Q: What chemical problem does this site pose?

A: The target, a CYTH domain-containing protein from Clostridia, presents a largely hydrophobic patch between strands and a helical segment, edged with charged residues. A binder has to cover the greasy surface while accommodating those charges.

Q: The target sequence is: MLEVELRTFINKNKYEELLKFFKDKNLRITEEKQITCYFEGDKDFRLMLTDEYCQLWLKDGELHDDAREEQIVKVDNIYKDSLIKMLYKLGYEEEIKWYRVRNSLVWDGIYVTIDYTHGYGYILEVEIQVENDEDIENAKAKLQELFKALNVELTEKSEFKDKFEDYKKNWREYTKDASTNFLTKAVR

The starting design, a 66-residue minibinder with two helices, is: MEDLIEQIKKLYQIFMELFQEYVERREKNGDDPEDDKKIEEVFEEMFELMRPMLEDLKKEEEEEKQ

This is the structural model for those sequences.
């Protein structure tokens, strides 16, 4: 399966408009608060924390650029402190932390996420899975037509790069307020 | 039961990868061979992470005998 996706920044008004639009269609929207930690080092490794679980994600190394294996494990939040303690014991330090409110839904076979990421912005992402390379251009066209129907324009690739580099440099300051009480459920 | 067992296996696999990177970093830094006891201590602490999960698994096995 191949993933074809488009993503763009939107403003707060469009974020609220899109959530209302999809709610009015009686689509199931799943809202989840996520803290995702990336760490310094050679491994592509992530720790995600939510109100309900935590998740470790490791993308296997450099051996195959085309097909990197993923190792993903989801654990109950009662183990959260042990996981964090072990990561520090292994010498990992946080490189970037994301504080995200993610709204997820499926519409006409299209995976839609509508995110508010603190200190970064509001992002619409749409994704279709296809089986063959020959289907990629049709999928892109379908996603572009969806953006037109939603009155959303694509963000330039250079703008995404610039925003990411700015966030990577400044995320501690940008998320200082969010880092307090972002998740509402402690370990139960 | 099998979800918990599979979860433990995946967690162990991930930590073994991270532990290998830890060892490689110590070798790059020219760490003292006498600090090999530290490496063993870190490895043992990885198993302590899994101890509460292992205890939960043991309780589930005892309940299934009924």
């Amino acid at each position: 399966m191949l993933e074809v996706e488009l993503r763009t920044f939107i403003n707060k008004n469009k974020y609220e408009e899109l959530l209302k639009f999809f709610k009015d269609k009686n689509l199931r929207i799943t809202e989840e608060k996520q803290i995702t930690c990336y760490f310094e080092g050679d491994k592509d490794f992530r720790l995600m924390l939510t109100d309900e679980y935590c998740q470790l994600w490791l993308k296997d190394g450099e051996l195959h650029d085309d097909a990197r294996e993923e190792q993903i494990v989801k654990v109950d939040n009662i183990y959260k402190d042990s996981l964090i303690k072990m990561l520090y014991k292994l010498g990992y330090e946080e490189e970037i932390k994301w504080y995200r409110v993610r709204n997820s839904l499926v519409w006409d076979g299209i995976y839609v996420t509508i995110d508010y990421t603190h200190g970064y912005g509001y992002i619409l992402e749409v994704e279709i899975q296809v089986e063959n390379d020959e289907d990629i251009e049709n999928a892109k066209a379908k996603l572009q037509e969806l953006f037109k129907a939603l009155n959303v324009e694509l963000t330039e690739k250079s703008e995404f790069k610039d925003k990411f580099e700015d966030y990577k440099k400044n995320w501690r300051e940008y998320t200082k307020d969010a880092s307090t009480n972002f998740l509402t459920k402690a370990v139960r | 039961m099998e979800d918990l067992i599979e979860q433990i296996k995946k967690l162990y696999q991930i930590f073994m990868e991270l532990f290998q990177e830890y060892v490689e970093r110590r070798e790059k830094n020219g760490d003292d061979p006498e600090d090999d006891k530290k490496i063993e201590e870190v490895f043992e602490e990885m198993f302590e992470l899994m101890r509460p999960m292992l205890e939960d698994l043991k309780k589930e096995e005892e309940e299934e005998k009924q």

What are the answers based on?

A: All structures and binding outcomes are computed, not measured. Each round compares one binder mutation with the baseline, the best design so far.

Q: Y22, on the binder's first helix, rests against target L90. True or false: Y22K changes binding very little.

A: False; predicted binding deteriorates. The model finds no reliable pose for the variant. Lysine may be a poor substitute for a ring lying against leucine, since it brings a charge to that contact.

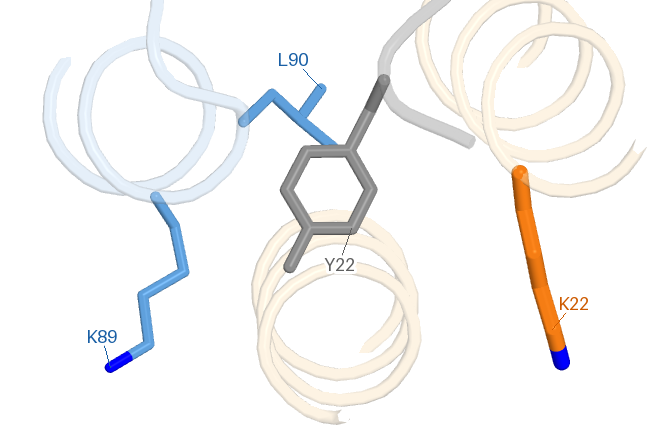
Y22K overlaid on the baseline pose near target K89 and L90, with the old side chain gray, the new one orange and target residues blue. Each close-up shows one of several predicted models, with close polar atoms joined by dashes; the discussion ignores those that don't recur across predictions.

Q: F19, on the same helix, only grazes target L90. How does F19D affect recognition?

A: Recognition is predicted to suffer, and the binder cannot be placed with confidence. So slight a contact hardly explains that; the phenylalanine may also support the binder's own fold.

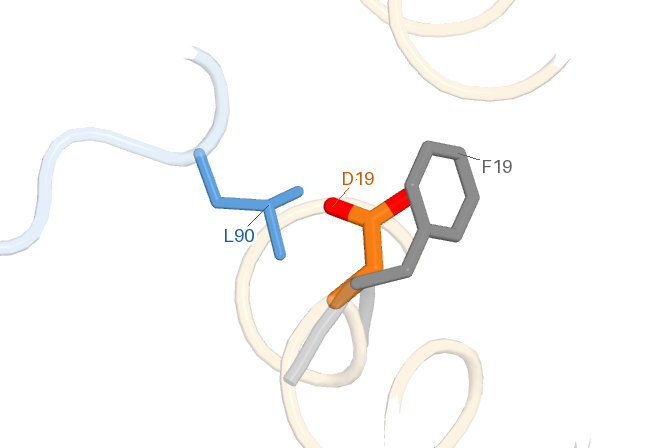
F19D beside target L90.

Q: P52, in the second helix, lies against target Y79. Would dropping P52K mean missing a better binder?

A: Yes, it is predicted to bind far better and becomes the baseline. K52 still touches target Y79. At the binder's N-terminus, M1 now meets target K74 and V75, and L4 meets target Y79, though Q7 loses a hydrogen bond to the backbone of target K74. Removing proline plausibly regularises the helix and lets this end settle.

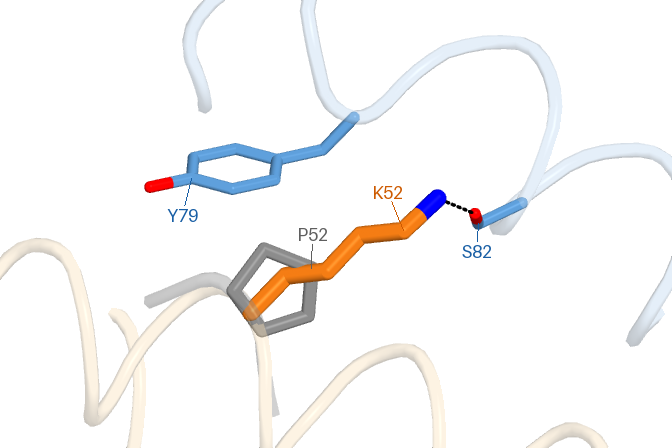
P52K with target Y79 and S82.

Q: E17, in the first helix, forms a salt bridge with target K43 and touches target L58. Is E17D a tighter or looser binder?

A: Neither; predicted affinity is about the same, so E17 stays. The shorter aspartate keeps the L58 contact and trades the salt bridge for a hydrogen bond to target Q71. One polar interaction seems to compensate for the other.

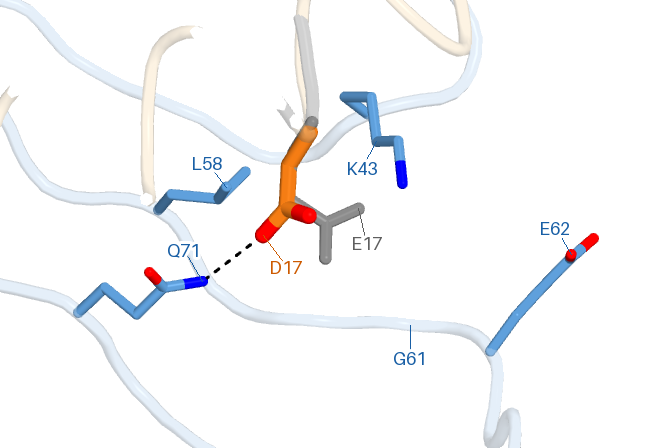
E17D with target K43, L58 and Q71.

Q: I5, early in the first helix, has no lasting contact with the target. Should I worry about I5T?

A: Yes, binding is predicted to worsen. Threonine makes no steady contact either, but others shift: binder E17 swaps target K43 for R68 and Q71, and binder Q7 and L18 lose packing. The effect looks indirect, perhaps through a less stable helix.

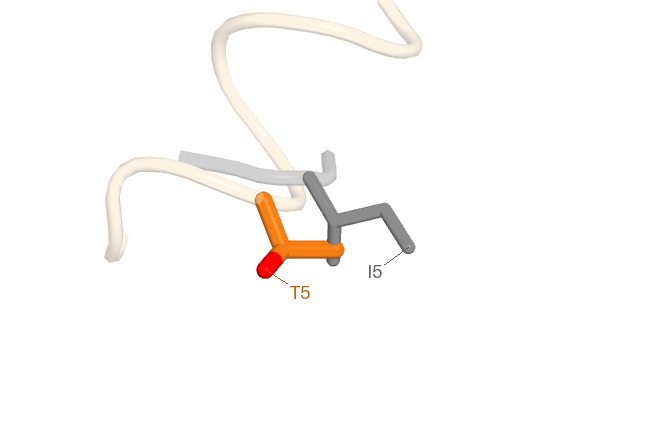
I5T, with no target residue near enough to draw.

Q: Q7, in the first helix, sits against target V73 and V75. True or false: Q7E changes binding very little.

A: False; predicted binding deteriorates sharply. E7 keeps V73 and hydrogen-bonds to the backbone of target K74, but loses V75, and the contacts that binder M1 and L4 gained with P52K disappear. A charge beside two valines is probably costlier than a neutral amide.

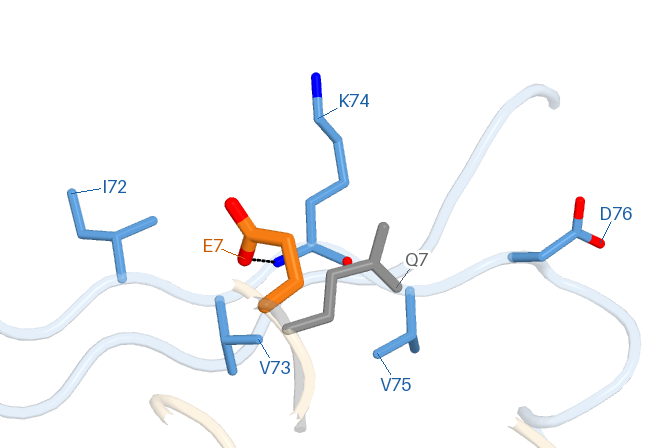
Q7E with target V73, K74 and V75.

Q: Back to Y22 and its contact with target L90. What does Y22R do to recognition?

A: Modelled recognition suffers. The binder adopts a different pose, with R22 forming a salt bridge to target E69. Together with lysine, this suggests that a positive charge is ill suited to the original spot, which is near target K89.

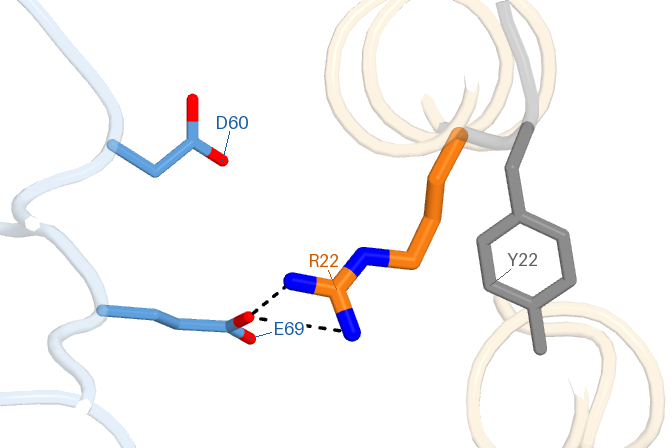
Y22R with target D60 and E69, the baseline binder overlaid on the new pose.

Q: L18, in the first helix, nestles against target K43, F45 and Y92, and its backbone hydrogen-bonds to Y92. Would skipping L18Y mean missing a better binder?

A: No, predicted binding declines steeply, with no dependable pose. Tyrosine is probably too bulky for a space already bordered by two aromatic rings.

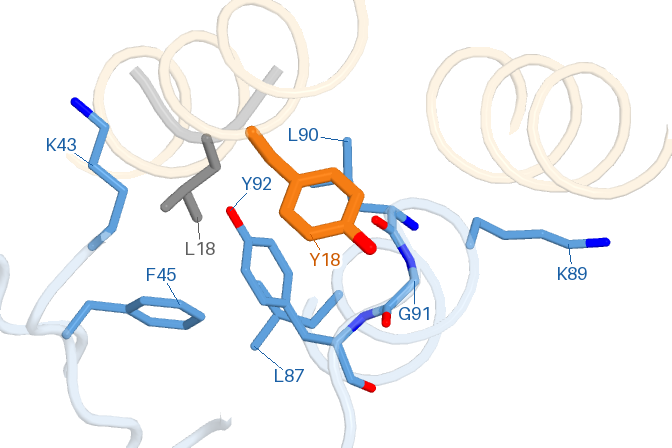
L18Y overlaid on the baseline pose, with target K43, F45 and Y92.

Q: K52, in the second helix, touches target Y79. Is K52E tighter or looser?

A: Looser, by prediction, so K52 stays. Glutamate still touches Y79, and binder M1 adds a contact with target D76, which leaves the decline unexplained. Side-chain identity appears to matter here beyond the absence of proline.

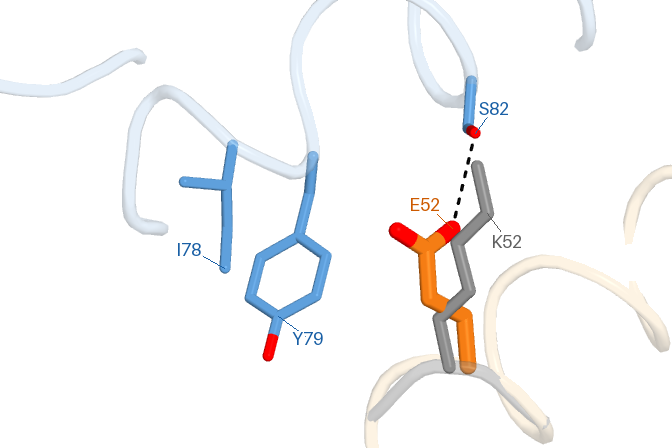
K52E with target I78, Y79 and S82.

Q: E41, in the second helix, makes a salt bridge with target K89. Should I worry about E41R?

A: Yes, binding is predicted to worsen greatly, and no credible pose emerges. The likely cause is that attraction to the lysine turns into repulsion.

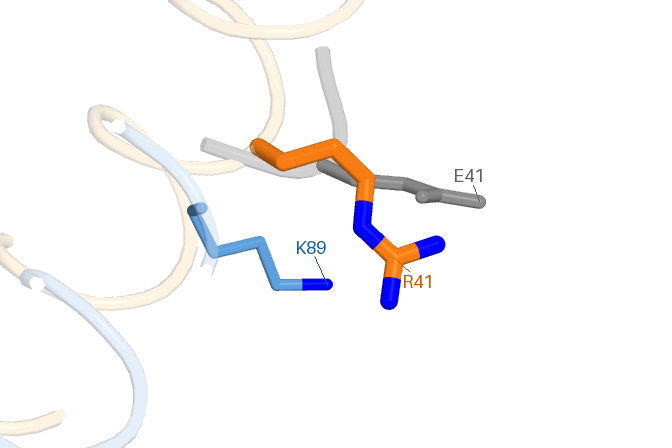
E41R beside target K89.

Q: In this baseline, F19 rests against target L90. True or false: F19N changes binding very little.

A: False; computed binding deteriorates. Asparagine scarcely reaches L90, although binder K10 gains a hydrogen bond to the backbone of target I72. Since neutral asparagine and charged aspartate both lose ground, the missing hydrophobic bulk is the likelier problem.

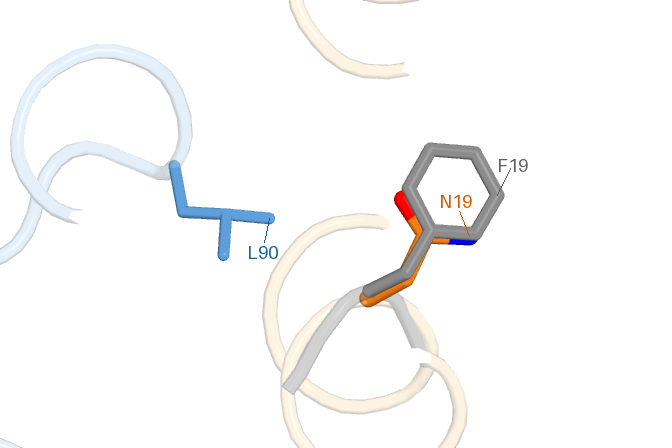
F19N beside target L90.

Q: How does L18M, at the leucine touching target K43, F45 and Y92, affect recognition?

A: Predicted recognition suffers badly. Methionine keeps F45 and reaches target L90, but gives up K43 and Y92, including the backbone hydrogen bond. Binder M1 and F19 also lose contacts. Hydrophobicity alone seems insufficient, and leucine's branched shape probably matters.

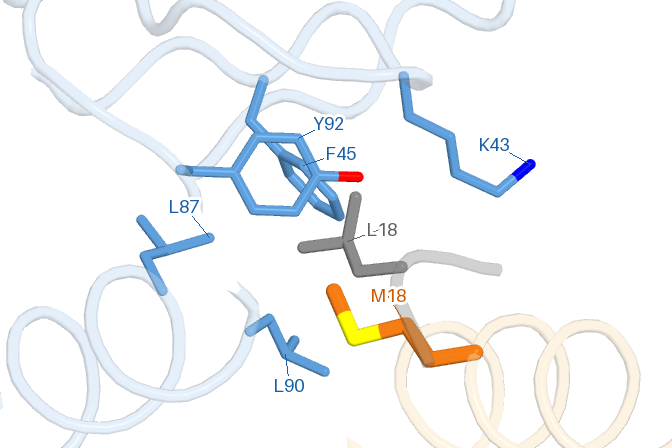
L18M with target K43, F45, L90 and Y92.

Q: I14, in the first helix, lies on target strand residues L56, Q71 and V73. Would dropping I14L mean missing a better binder?

A: No, predicted binding falls a long way. Leucine keeps L56 and V73 but loses Q71. Binder L18 loses its hydrogen bond to target Y92 and binder Q7 leaves target V73, while binder E21 gains a salt bridge with target K43. Moving the side chain's branch point may shift how the helix sits.

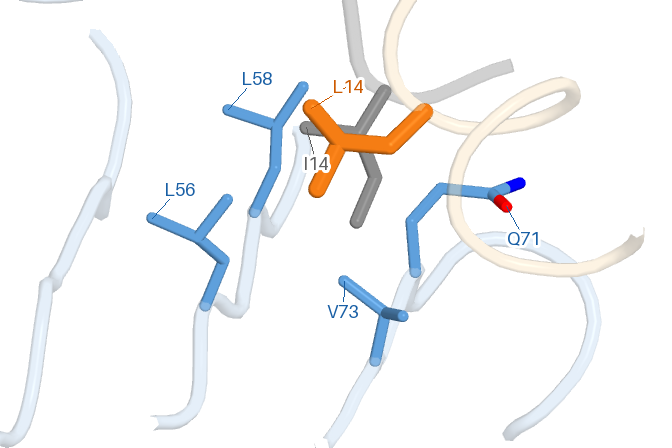
I14L with target L56, L58, Q71 and V73.

Q: Y22 still rests on target L90. Is Y22Q tighter or looser?

A: Tighter, by prediction, and it becomes the baseline. Glutamine keeps L90 and both touches and hydrogen-bonds to target Y92. Binder F15 gains target L87, V42 gains target M86, and E45 forms a salt bridge with target K89. Some contacts go, including the hydrogen bond from binder R25 to the backbone of target L90. The amide seems to offer a polar partner without the charge of lysine or arginine.

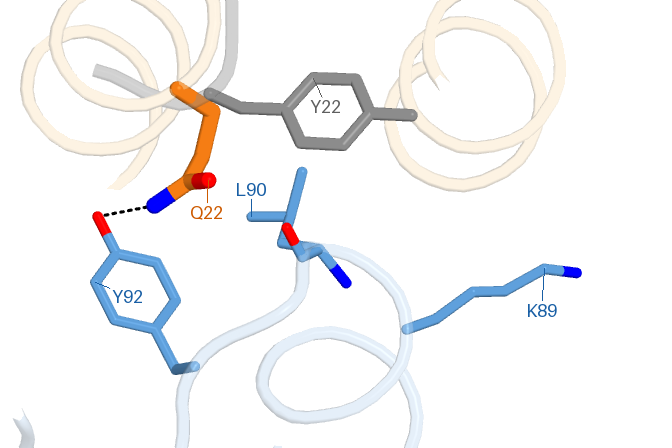
Y22Q with target K89, L90 and Y92.

Q: Q20, in the first helix, has no persistent target contact. Should I worry about Q20R?

A: Yes, binding is predicted to be much worse. Arginine has no persistent contact either, and the only loss is binder L4 against target Y79. The contacts do not account for so large a drop.

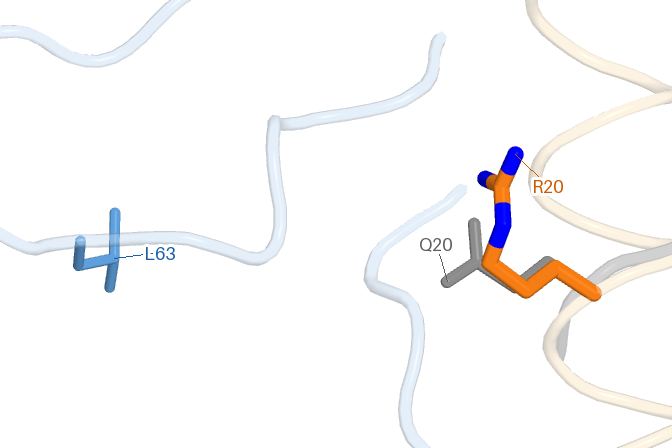
Q20R near target L63.

Q: L18 now touches target F45 and Y92, still with its backbone hydrogen bond. True or false: L18N changes binding very little.

A: False; predicted binding deteriorates severely, and the pose becomes uncertain. Asparagine is close to leucine in shape but polar, so it probably suits these aromatic neighbours poorly.

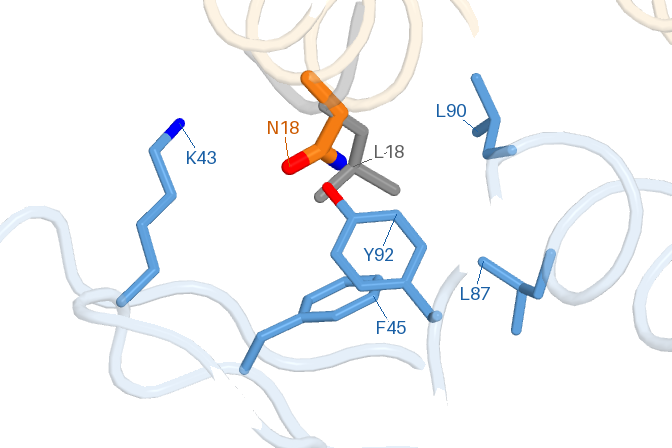
L18N with target F45, L90 and Y92.

Q: D56, in the second helix, hydrogen-bonds to target Y79. What does D56L do to recognition?

A: Modelled recognition suffers greatly, with no trustworthy pose. Leucine's side chain cannot accept a hydrogen bond from the tyrosine hydroxyl, which may remove an anchor at this end of the interface.

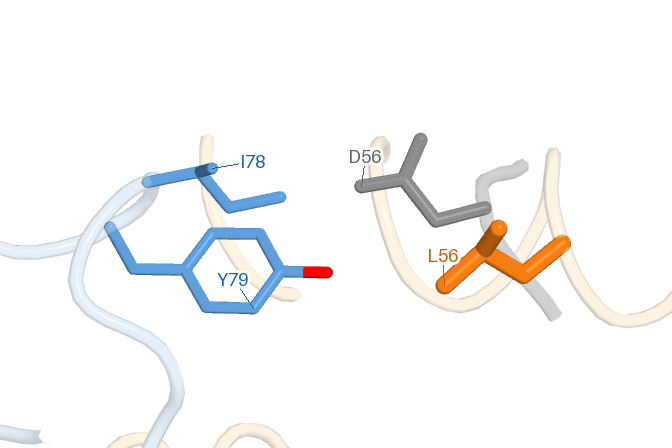
D56L overlaid on the baseline pose, with target I78 and Y79.

Q: Which design comes out best overall?

A: The one carrying Y22Q/P52K. It is predicted to bind far better than the starting design, with a confidently modelled interface.

Its sequence is: MEDLIEQIKKLYQIFMELFQEQVERREKNGDDPEDDKKIEEVFEEMFELMRKMLEDLKKEEEEEKQ

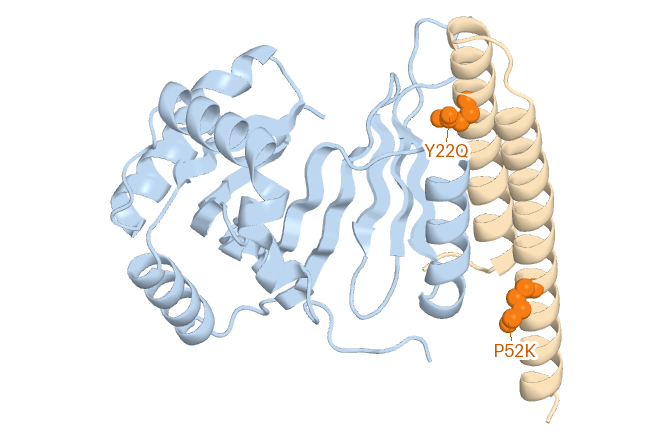
The final complex, with the target pale blue, the binder pale orange and the side chains at mutated positions 22 and 52 as orange spheres.

Q: What does this target want from a binder?

A: The predictions favor closely fitted hydrophobic side chains on the first helix: isoleucine at 14 against target L56 and V73, leucine at 18 against target F45 and Y92, and phenylalanine at 19 beside target L90. Binder L11, F15, V42, L49 and M53 extend that surface, though no mutation tests them.

Around this core, they favor neutral glutamine at binder positions 7 and 22, glutamate at 41 facing target K89, and aspartate at 56 and lysine at 52 beside target Y79. Position 17 accepts either acidic residue.

They disfavor reshaping I14 or L18, small polar residues at 19, positive charge at 22 or 41, glutamate at 7, proline or glutamate at 52, and leucine at 56. Even binder I5 and Q20, which make no steady target contact, are not safe to change freely.